Scientist: The target is a bacterial DUF1428 domain-containing protein: MPYFDFYLVPVPIENKTAYEELAYISAQVLREYGAVRVVQCWLDPIGSGASTYHASEVRLDAGQYPTFLQVAGAREGETAVLSFVEWPDKAIRDAGMTKVTDDPRMQFQNWHPASTVAASLPAVSPPC

The starting binder is a nanobody: EVQLVESGGGLVQAGGSLRLSCVASGITDPILSMAWYRQPPGNERDWVATILGDIEKYADSVKGRFTVSRDNAKNTLYLQMNSLEPEDTATYYCWDIRRDIWGQGTLVTVSS

This is the structural model for those sequences.
């Protein structure tokens, strides 16, 4: 059963280039230790309107939906990254992450500590 | 073949300055993710500075004295070291983080 880790990370806009480098290195290390897929997306700050997502009869008024910036805890001058890491299963994920967290390439010393823990635990279970 | 070559080391008196260079060869992409480490005699490698894109980070022991910079046209990373102290004596290494490649090092000796 595939196992997914999800992250929602506020990033100061002036740090985007540095975060892209961190993201590149992180993805490389994750794949070396068994991740199947790593996807990292900058938030589109304008985004699409609610009319493109929500059924018209249940759509709330504009501004009643939380933004991804609000959910990420982003401050003024920050944007956000949504990322996910796909693993073949939880056992492979747990063994791989032990190695990832010990890898010298992942030791971003004195680096921006803004990542909010968002280790989402739900393995994607089919039925709902 | 990607290679990193450090240079600019030598003997300097305390309070002096040196600029180290790390030239990357055999690459087609910019050197965006680089670090400096140092190994004092008989000790393990210690982190000195990192440059990731436009962001620079420094170890507390070198803040205000050392400056990392990059010249992408020359594929060269620099470490400007000012106000050198005897405790800065070490072999200095550059590290290309993406490629996980280290240079051979350049020795800096700071005398009293």
């Amino acid at each position: 059963m595939p196992y997914f880790d999800f992250y929602l990370v506020p990033v100061p806009i002036e740090n985007k280039t540095a975060y892209e480098e961190l993201a590149y290195i992180s993805a490389q290390v994750l794949r070396e230790y068994g991740a199947v897929r790593v996807v990292q997306c900058w938030l589109d700050p304008i985004g699409s309107g609610a009319s493109t997502y929500h059924a018209s009869e249940v759509r709330l008024d504009a501004g009643q939906y939380p933004t991804f910036l609000q959910v990420a805890g982003a401050r003024e001058g920050e944007t956000a990254v949504l990322s996910f890491v796909e693993w073949p299963d939880k056992a492979i994920r747990d063994a791989g992450m032990t190695k990832v967290t010990d890898d010298p390439r992942m030791q971003f010393q004195n680096w921006h500590p803004a990542s909010t823990v968002a280790a989402s635990l739900p393995a994607v279970s089919p039925p709902c | 073949e990607v290679q990193l070559v450090e240079s600019g080391g030598g003997l300097v008196q305390a309070g002096g300055s040196l600029r180290l260079s790390c030239v990357a060869s055999g690459i087609t992409d910019p050197i965006l993710s680089m670090a400096w480490y140092r190994q004092p005699p008989g000790n393990e490698r210690d982190w000195v500075a990192t440059i990731l894109g436009d962001i620079e980070k420094y170890a507390d022991s070198v803040k205000g004295r050392f400056t990392v910079s990059r010249d992408n046209a020359k594929n060269t990373l620099y470490l400007q070291m000012n106000s050198l102290e005897p405790e800065d004596t070490a072999t200095y290494y550059c590290w290309d983080i993406r490629r996980d490649i280290w240079g051979q090092g350049t020795l800096v000796t700071v005398s009293s």

How does it sit?

Colleague: Nothing here has been made or assayed, so structures and outcomes alike are predictions. Numbering runs sequentially along each chain, without an antibody scheme.

The binder spans a target helix and a neighboring loop. On the helix, the binder's Arg98 forms a salt bridge with Glu21, which also meets its Leu32 and Ser33. The binder's Leu52 and Ile55 lie against Ala18 and the loop's Trp111, while its Ile97 reaches from helical Ile25 to the loop's Arg105. Its Trp47, Lys57, Trp95 and Asp100 add further loop contacts.

Scientist: Each trial edits the best binder so far, which we'll call the reference. Is I55L with R98F an upgrade?

Colleague: No, a predicted downgrade. In the reference, Ile55 in CDR2 touches the target's Asn15, Ala18 and Trp111, and Arg98 in CDR3 pairs with Glu21. The variant has no reliable placement. Phenylalanine cannot form that salt bridge, a plausible cost, though either edit could be responsible.

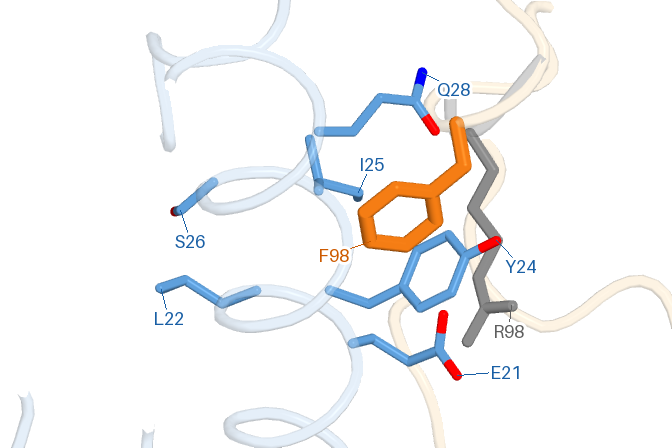
R98F overlaid on the reference pose near Glu21, Tyr24, Ile25 and Gln28, with the old side chain gray, the new one orange and target residues blue. Dashes in these pictures mark polar contacts in a single prediction; the description keeps to bonds found in a majority of the models.

Scientist: Suppose I55V were introduced alone. What would happen to binding?

Colleague: Probably little change, so the reference stays. The smaller valine keeps the target's Ala18 and Trp111 but loses Asn15. The binder's Lys57 also lets go of Asn110, and its Arg98 of Ile25. A branched hydrophobic group on Ala18 and Trp111 seems sufficient here.

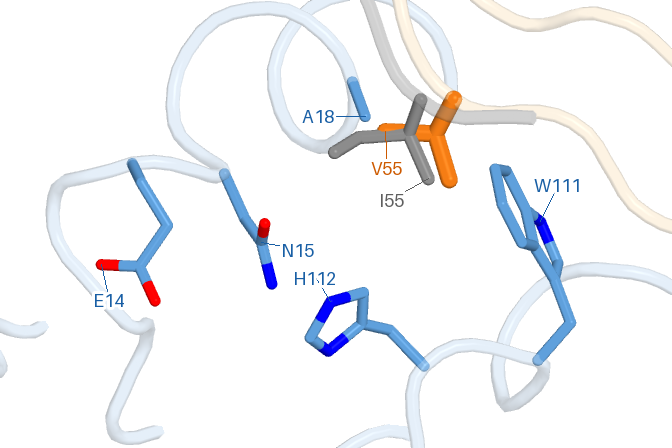
I55V beside the target's Asn15, Ala18 and Trp111.

Scientist: Does I97E give better affinity than the reference has?

Colleague: No, poorer predicted affinity. Ile97 in CDR3 rests on the target's Ile25 and Arg105, while the glutamate variant finds no convincing pose. Arg105 might look like a charge partner, but a carboxylate next to hydrophobic Ile25 probably sheds water at too high a cost.

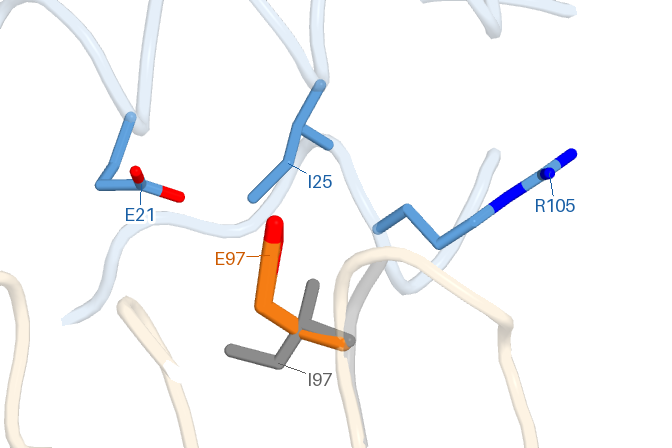
I97E overlaid on the reference pose, with the target's Glu21, Ile25 and Arg105.

Scientist: Does I97H strengthen the binder's hold?

Colleague: Yes, it strengthens modelled binding and becomes the reference. Histidine keeps the target's Ile25 and Arg105, reaches Phe108, and hydrogen-bonds to the Arg105 backbone. A compact ring with polar nitrogens seems to suit this mixed surface, even though the binder's Ser33 and Lys57 lose hydrogen bonds.

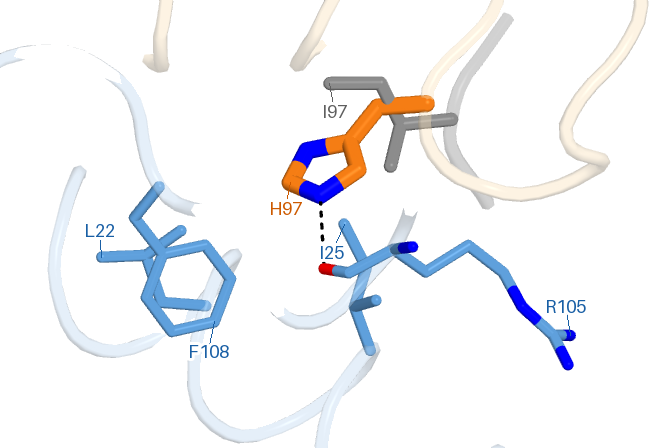
I97H among the target's Leu22, Ile25, Arg105 and Phe108.

Scientist: What's the binding outcome of K57Q with W95F?

Colleague: A predicted improvement, and both carry forward. In CDR2, Lys57 only grazes the target's Asn110, whereas glutamine lies against Gln109 and hydrogen-bonds to its backbone. In CDR3, phenylalanine keeps tryptophan's contacts with Pro104 and Arg105 using less bulk.

Elsewhere, the binder's Thr50 and Leu52 gain Phe108, and its Asp100 forms a salt bridge with Arg105, although His97 loses its hydrogen bond. The loop may settle more snugly, but the credit belongs to the pair.

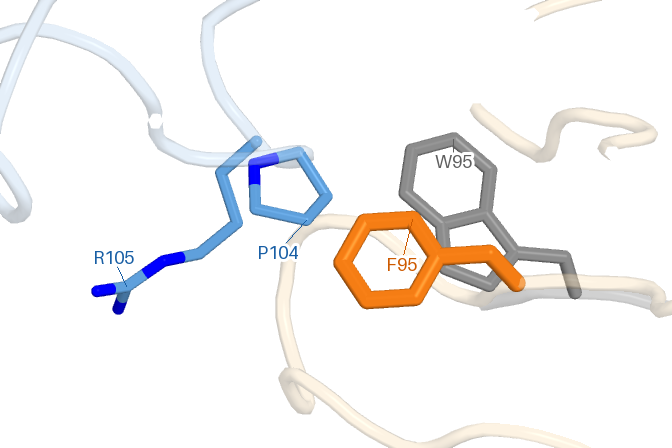
W95F against the target's Pro104 and Arg105.

Scientist: Is L52V an upgrade?

Colleague: No, a large downgrade in the prediction. Leu52 in CDR2 touches Ala18, Glu21 and Leu22 on the target helix, plus Phe108 and Trp111 on the loop. Valine keeps only the helix contacts, and the binder's His97 also loses Phe108. Leucine's reach apparently ties the two surfaces together.

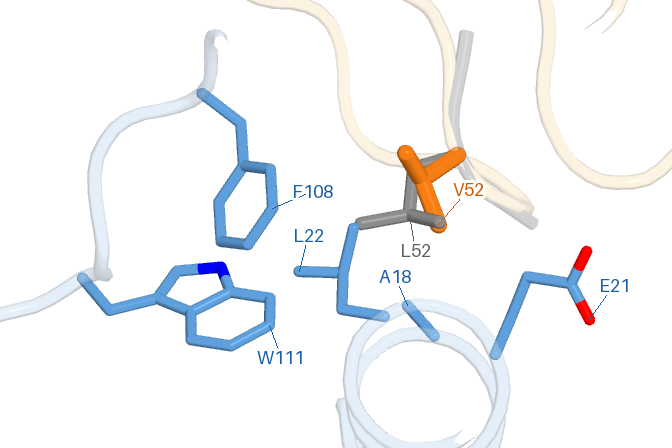
L52V with the target's Ala18, Glu21, Leu22, Phe108 and Trp111.

Scientist: Suppose L52I and H97W went in together. What would happen?

Colleague: Binding would probably weaken greatly. Both original residues touch the target's Phe108, and the variant cannot be placed with confidence. Isoleucine branches closer to the backbone than leucine, and tryptophan is much bulkier than histidine, so either might spoil the fit.

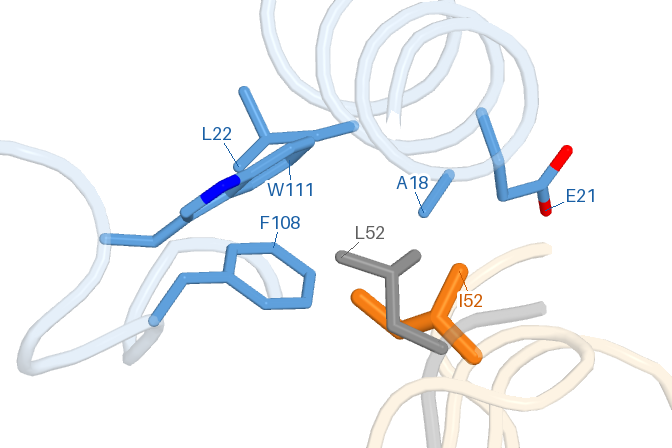
L52I overlaid on the reference pose, near the target's Ala18, Glu21, Leu22, Phe108 and Trp111.

Scientist: Does H97V give better affinity?

Colleague: No, poorer computed affinity. Histidine spans the target's Ile25, Arg105 and Phe108, but valine touches only Tyr24 and Ile25 on the helix. The binder's Thr50 loses Phe108 too. Ser33 regains its hydrogen bond to the target's Glu21, which apparently cannot make up for the lost loop contacts.

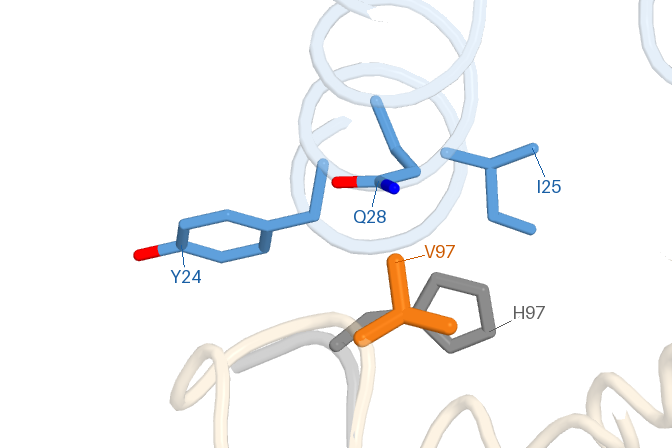
H97V near the target's Tyr24, Ile25 and Gln28, with the old binder superposed on the new pose.

Scientist: Does I55T with A59L strengthen the hold?

Colleague: No, predicted binding gets weaker. Ile55 rests on the target's Asn15 and Ala18, while threonine makes no lasting contact and the binder sits differently. Position 59 in CDR2 has no stable contact as either residue. Losing hydrophobic surface at 55 may matter, but this trial doesn't isolate it.

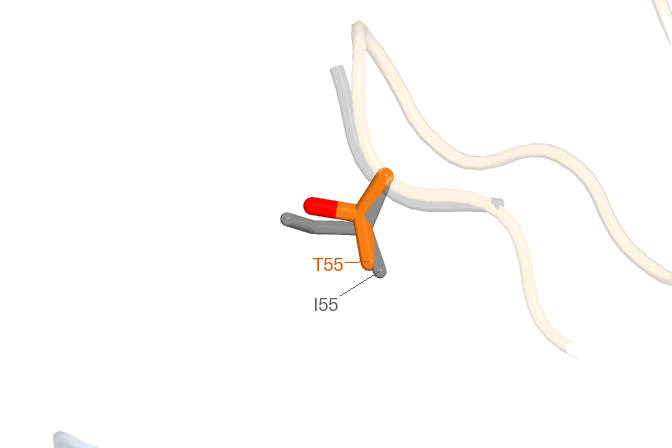
I55T with the old binder superposed on the new pose and no target residue near enough to draw.

Scientist: What's the outcome of I55D?

Colleague: A reduction in modelled binding. The pose changes, and aspartate hydrogen-bonds to the target's Asn110 instead of covering Asn15 and Ala18. Since valine is tolerated on the starting design, the trouble is probably putting charge on a patch that prefers hydrocarbon.

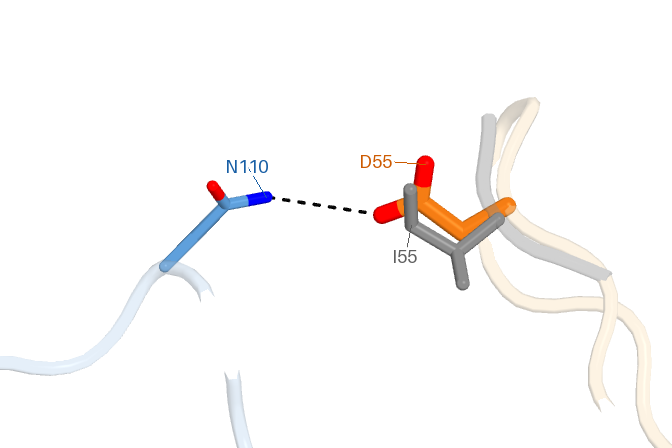
I55D by the target's Asn110, with the old binder superposed on the new pose.

Scientist: Is R98H an upgrade?

Colleague: No, a steep predicted downgrade. Arginine lies along the target's Tyr24 and Ile25 and ends in a salt bridge with Glu21. The histidine variant yields no trustworthy pose. Being shorter and mostly neutral, histidine is probably a poor substitute in that charge pair.

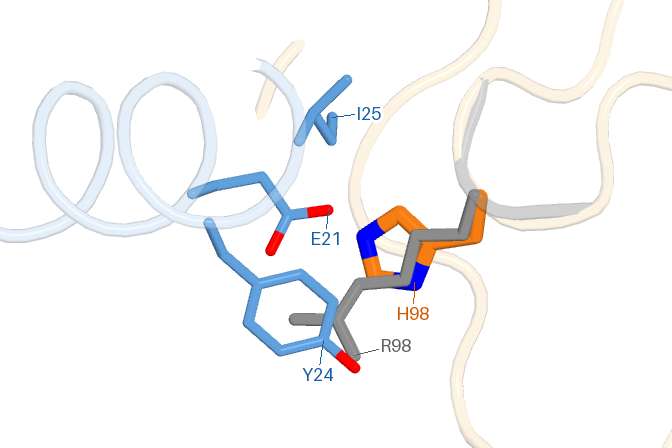
R98H overlaid on the reference pose, with the target's Glu21, Tyr24 and Ile25.

Scientist: Suppose T50F were introduced. What then?

Colleague: Binding would probably weaken. Position 50 in CDR2 touches the target's Phe108 with either side chain, but with phenylalanine the binder's Leu52 loses Phe108 and its Ile55 loses Asn15 and Ala18. The larger ring seems to displace useful neighbors.

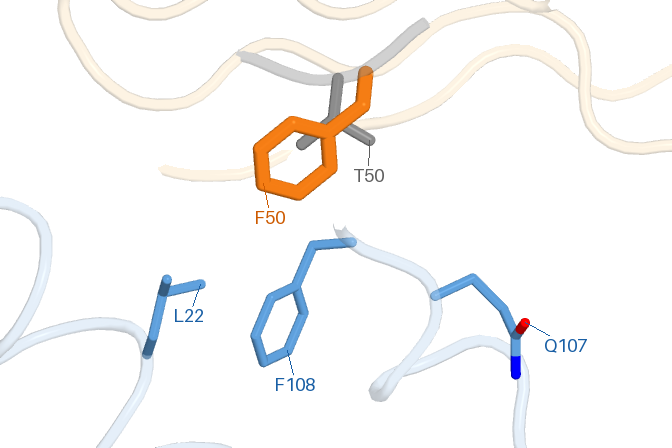
T50F near the target's Leu22, Gln107 and Phe108.

Scientist: Does D100N give better affinity?

Colleague: Yes, better predicted affinity, making this the new reference. Asp100 in CDR3 has a salt bridge with the target's Arg105, but it also sits near the target's negatively charged Asp103. Asparagine, similar in shape but neutral, still lies against Arg105. Relieving the repulsion appears to be worth more than the bridge.

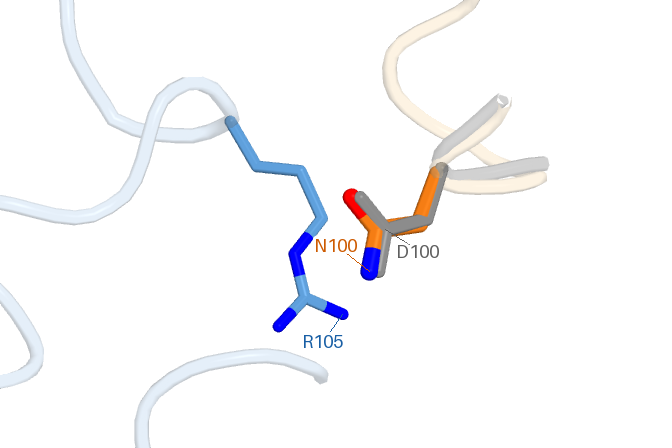
D100N beside the target's Arg105.

Scientist: Does I31L with I55L strengthen the hold?

Colleague: No, computed binding gets weaker. Position 31 in CDR1 has no persistent target contact before or after, and Leu55 touches the target's Ala18 and Trp111 just as isoleucine does. The contacts don't explain this loss.

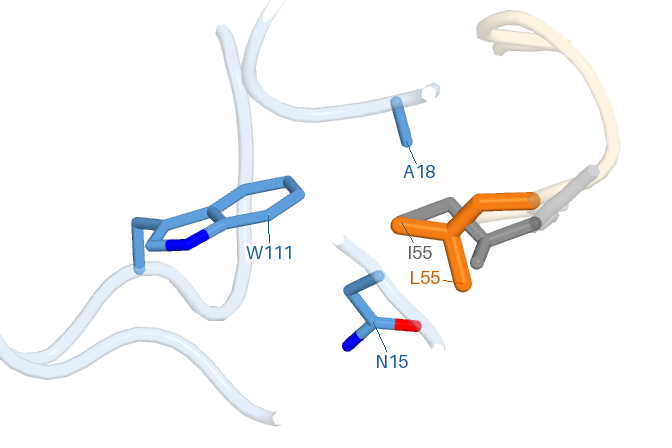
I55L with the target's Asn15, Ala18 and Trp111.

Scientist: What's the binding outcome of L32Q?

Colleague: No meaningful shift is predicted, so leucine stays. Either residue at this CDR1 position rests against the target's Glu21, though with glutamine the binder's Leu52 loses Trp111. This spot beside a charged residue seems to accept polar or nonpolar groups.

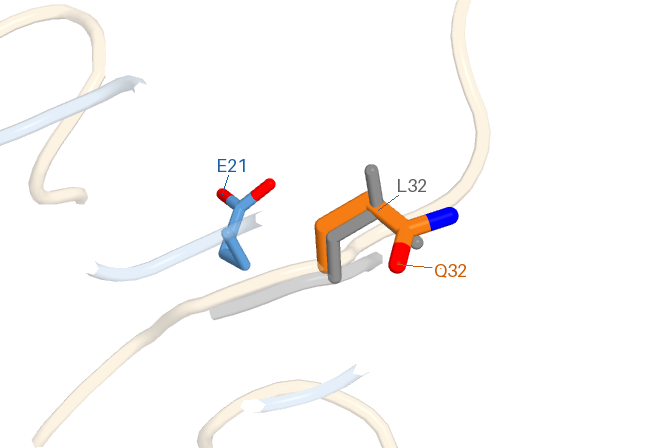
L32Q next to the target's Glu21.

Scientist: Is F95W with R98L an upgrade?

Colleague: No, a modelled downgrade. Phe95 lies against the target's Pro104 and Arg105, whereas tryptophan just brushes Pro104. Leu98 touches Tyr24, Ile25 and Gln28 and makes backbone hydrogen bonds to Gln28 and Arg105, but the Glu21 salt bridge is gone. The binder's Tyr37 also loses its hydrogen bond to the Pro104 backbone. The added helix contacts apparently don't repay these losses, and the blame can't be divided.

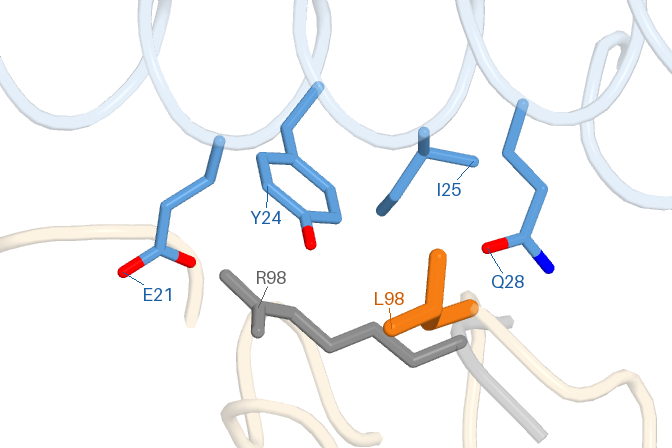
R98L with the target's Glu21, Tyr24, Ile25 and Gln28.

Scientist: Suppose S33T and Y58K were introduced. What would happen?

Colleague: Binding would likely weaken sharply. In CDR1, Ser33 simply touches the target's Glu21, while threonine hydrogen-bonds to it and reaches Ile25. In CDR2, the backbone hydrogen bond from position 58 moves from the target's Gln109 to Asn110. Despite gains elsewhere, the binder's Tyr37 loses Pro104, Thr50 loses Phe108 and Leu52 loses Glu21. That suggests a shifted fit, which either edit could cause.

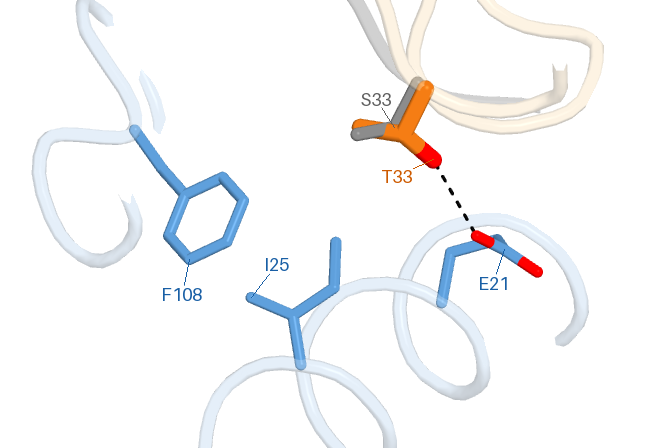
S33T near the target's Glu21, Ile25 and Phe108.

Scientist: Does R98H give better affinity now that the reference carries Asn100?

Colleague: No, predicted affinity is again far poorer. This time there is a pose, with histidine touching the target's Glu21, Tyr24 and Ile25 and hydrogen-bonding to Glu21. A hydrogen bond seems unable to replace arginine's salt bridge.

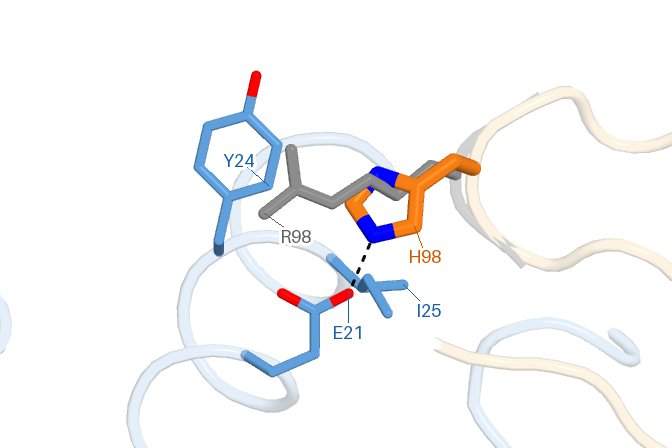
R98H against the target's Glu21, Tyr24 and Ile25.

Scientist: Does L52E with N100Q strengthen the hold?

Colleague: No, modelled binding gets much weaker, and no dependable pose emerges. Glutamate would put a negative charge into leucine's largely hydrophobic site, right by the target's Glu21. That is the likelier cause, but lengthening the binder's Asn100, which rests on Arg105, may contribute.

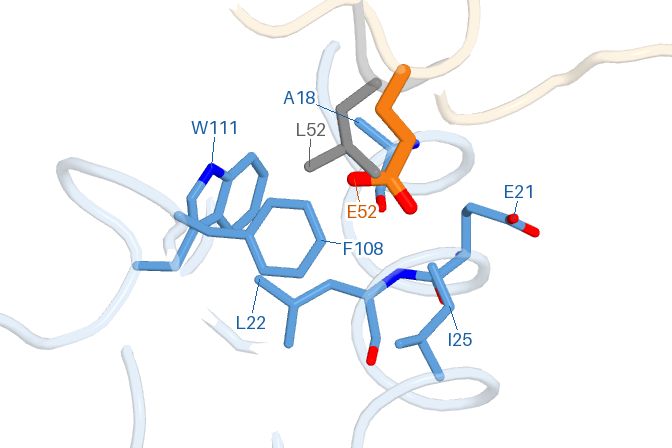
L52E overlaid on the reference pose, among the target's Ala18, Glu21, Leu22, Phe108 and Trp111.

Scientist: Which design is best overall?

Colleague: The one carrying K57Q, W95F, I97H and D100N. It is predicted to bind far better than the start, with moderate confidence in the interface.

Its sequence is: EVQLVESGGGLVQAGGSLRLSCVASGITDPILSMAWYRQPPGNERDWVATILGDIEQYADSVKGRFTVSRDNAKNTLYLQMNSLEPEDTATYYCFDHRRNIWGQGTLVTVSS

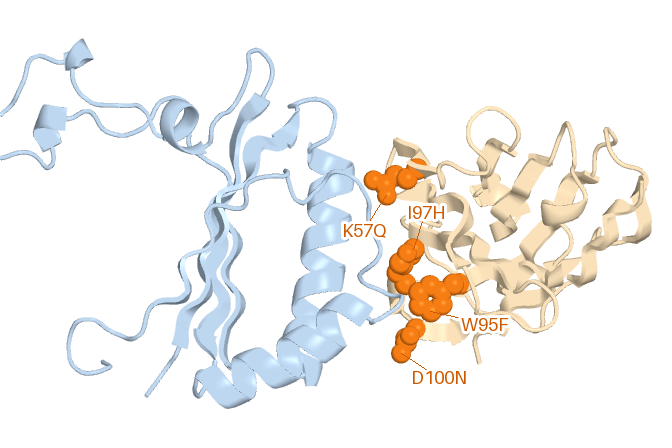
The final complex, with the target pale blue, the binder pale orange and side chains that differ from the start as orange spheres.

Scientist: So what does this target want from a binder?

Colleague: The predictions favor gripping its helix and loop together. The binder's Leu52 does that with a hydrophobic side chain long enough to reach Phe108 and Trp111, and His97 with a compact ring spanning Ile25, Arg105 and Phe108. Arg98 supplies a long, positive partner for the target's Glu21.

Around those, they favor isoleucine or valine at binder position 55, a small residue such as threonine at 50, and neutral asparagine at 100, near the target's Asp103. Gln57 and Phe95 suit the loop, though they are supported only as a pair. Position 32 accepts leucine or glutamine.

They disfavor shortening 52 or 97, crowding Phe108, giving up the Glu21 salt bridge, and placing acidic groups on the hydrophobic patches or near the target's own acids. An extra hydrogen bond or salt bridge seems to help only when the surrounding packing and charges suit it.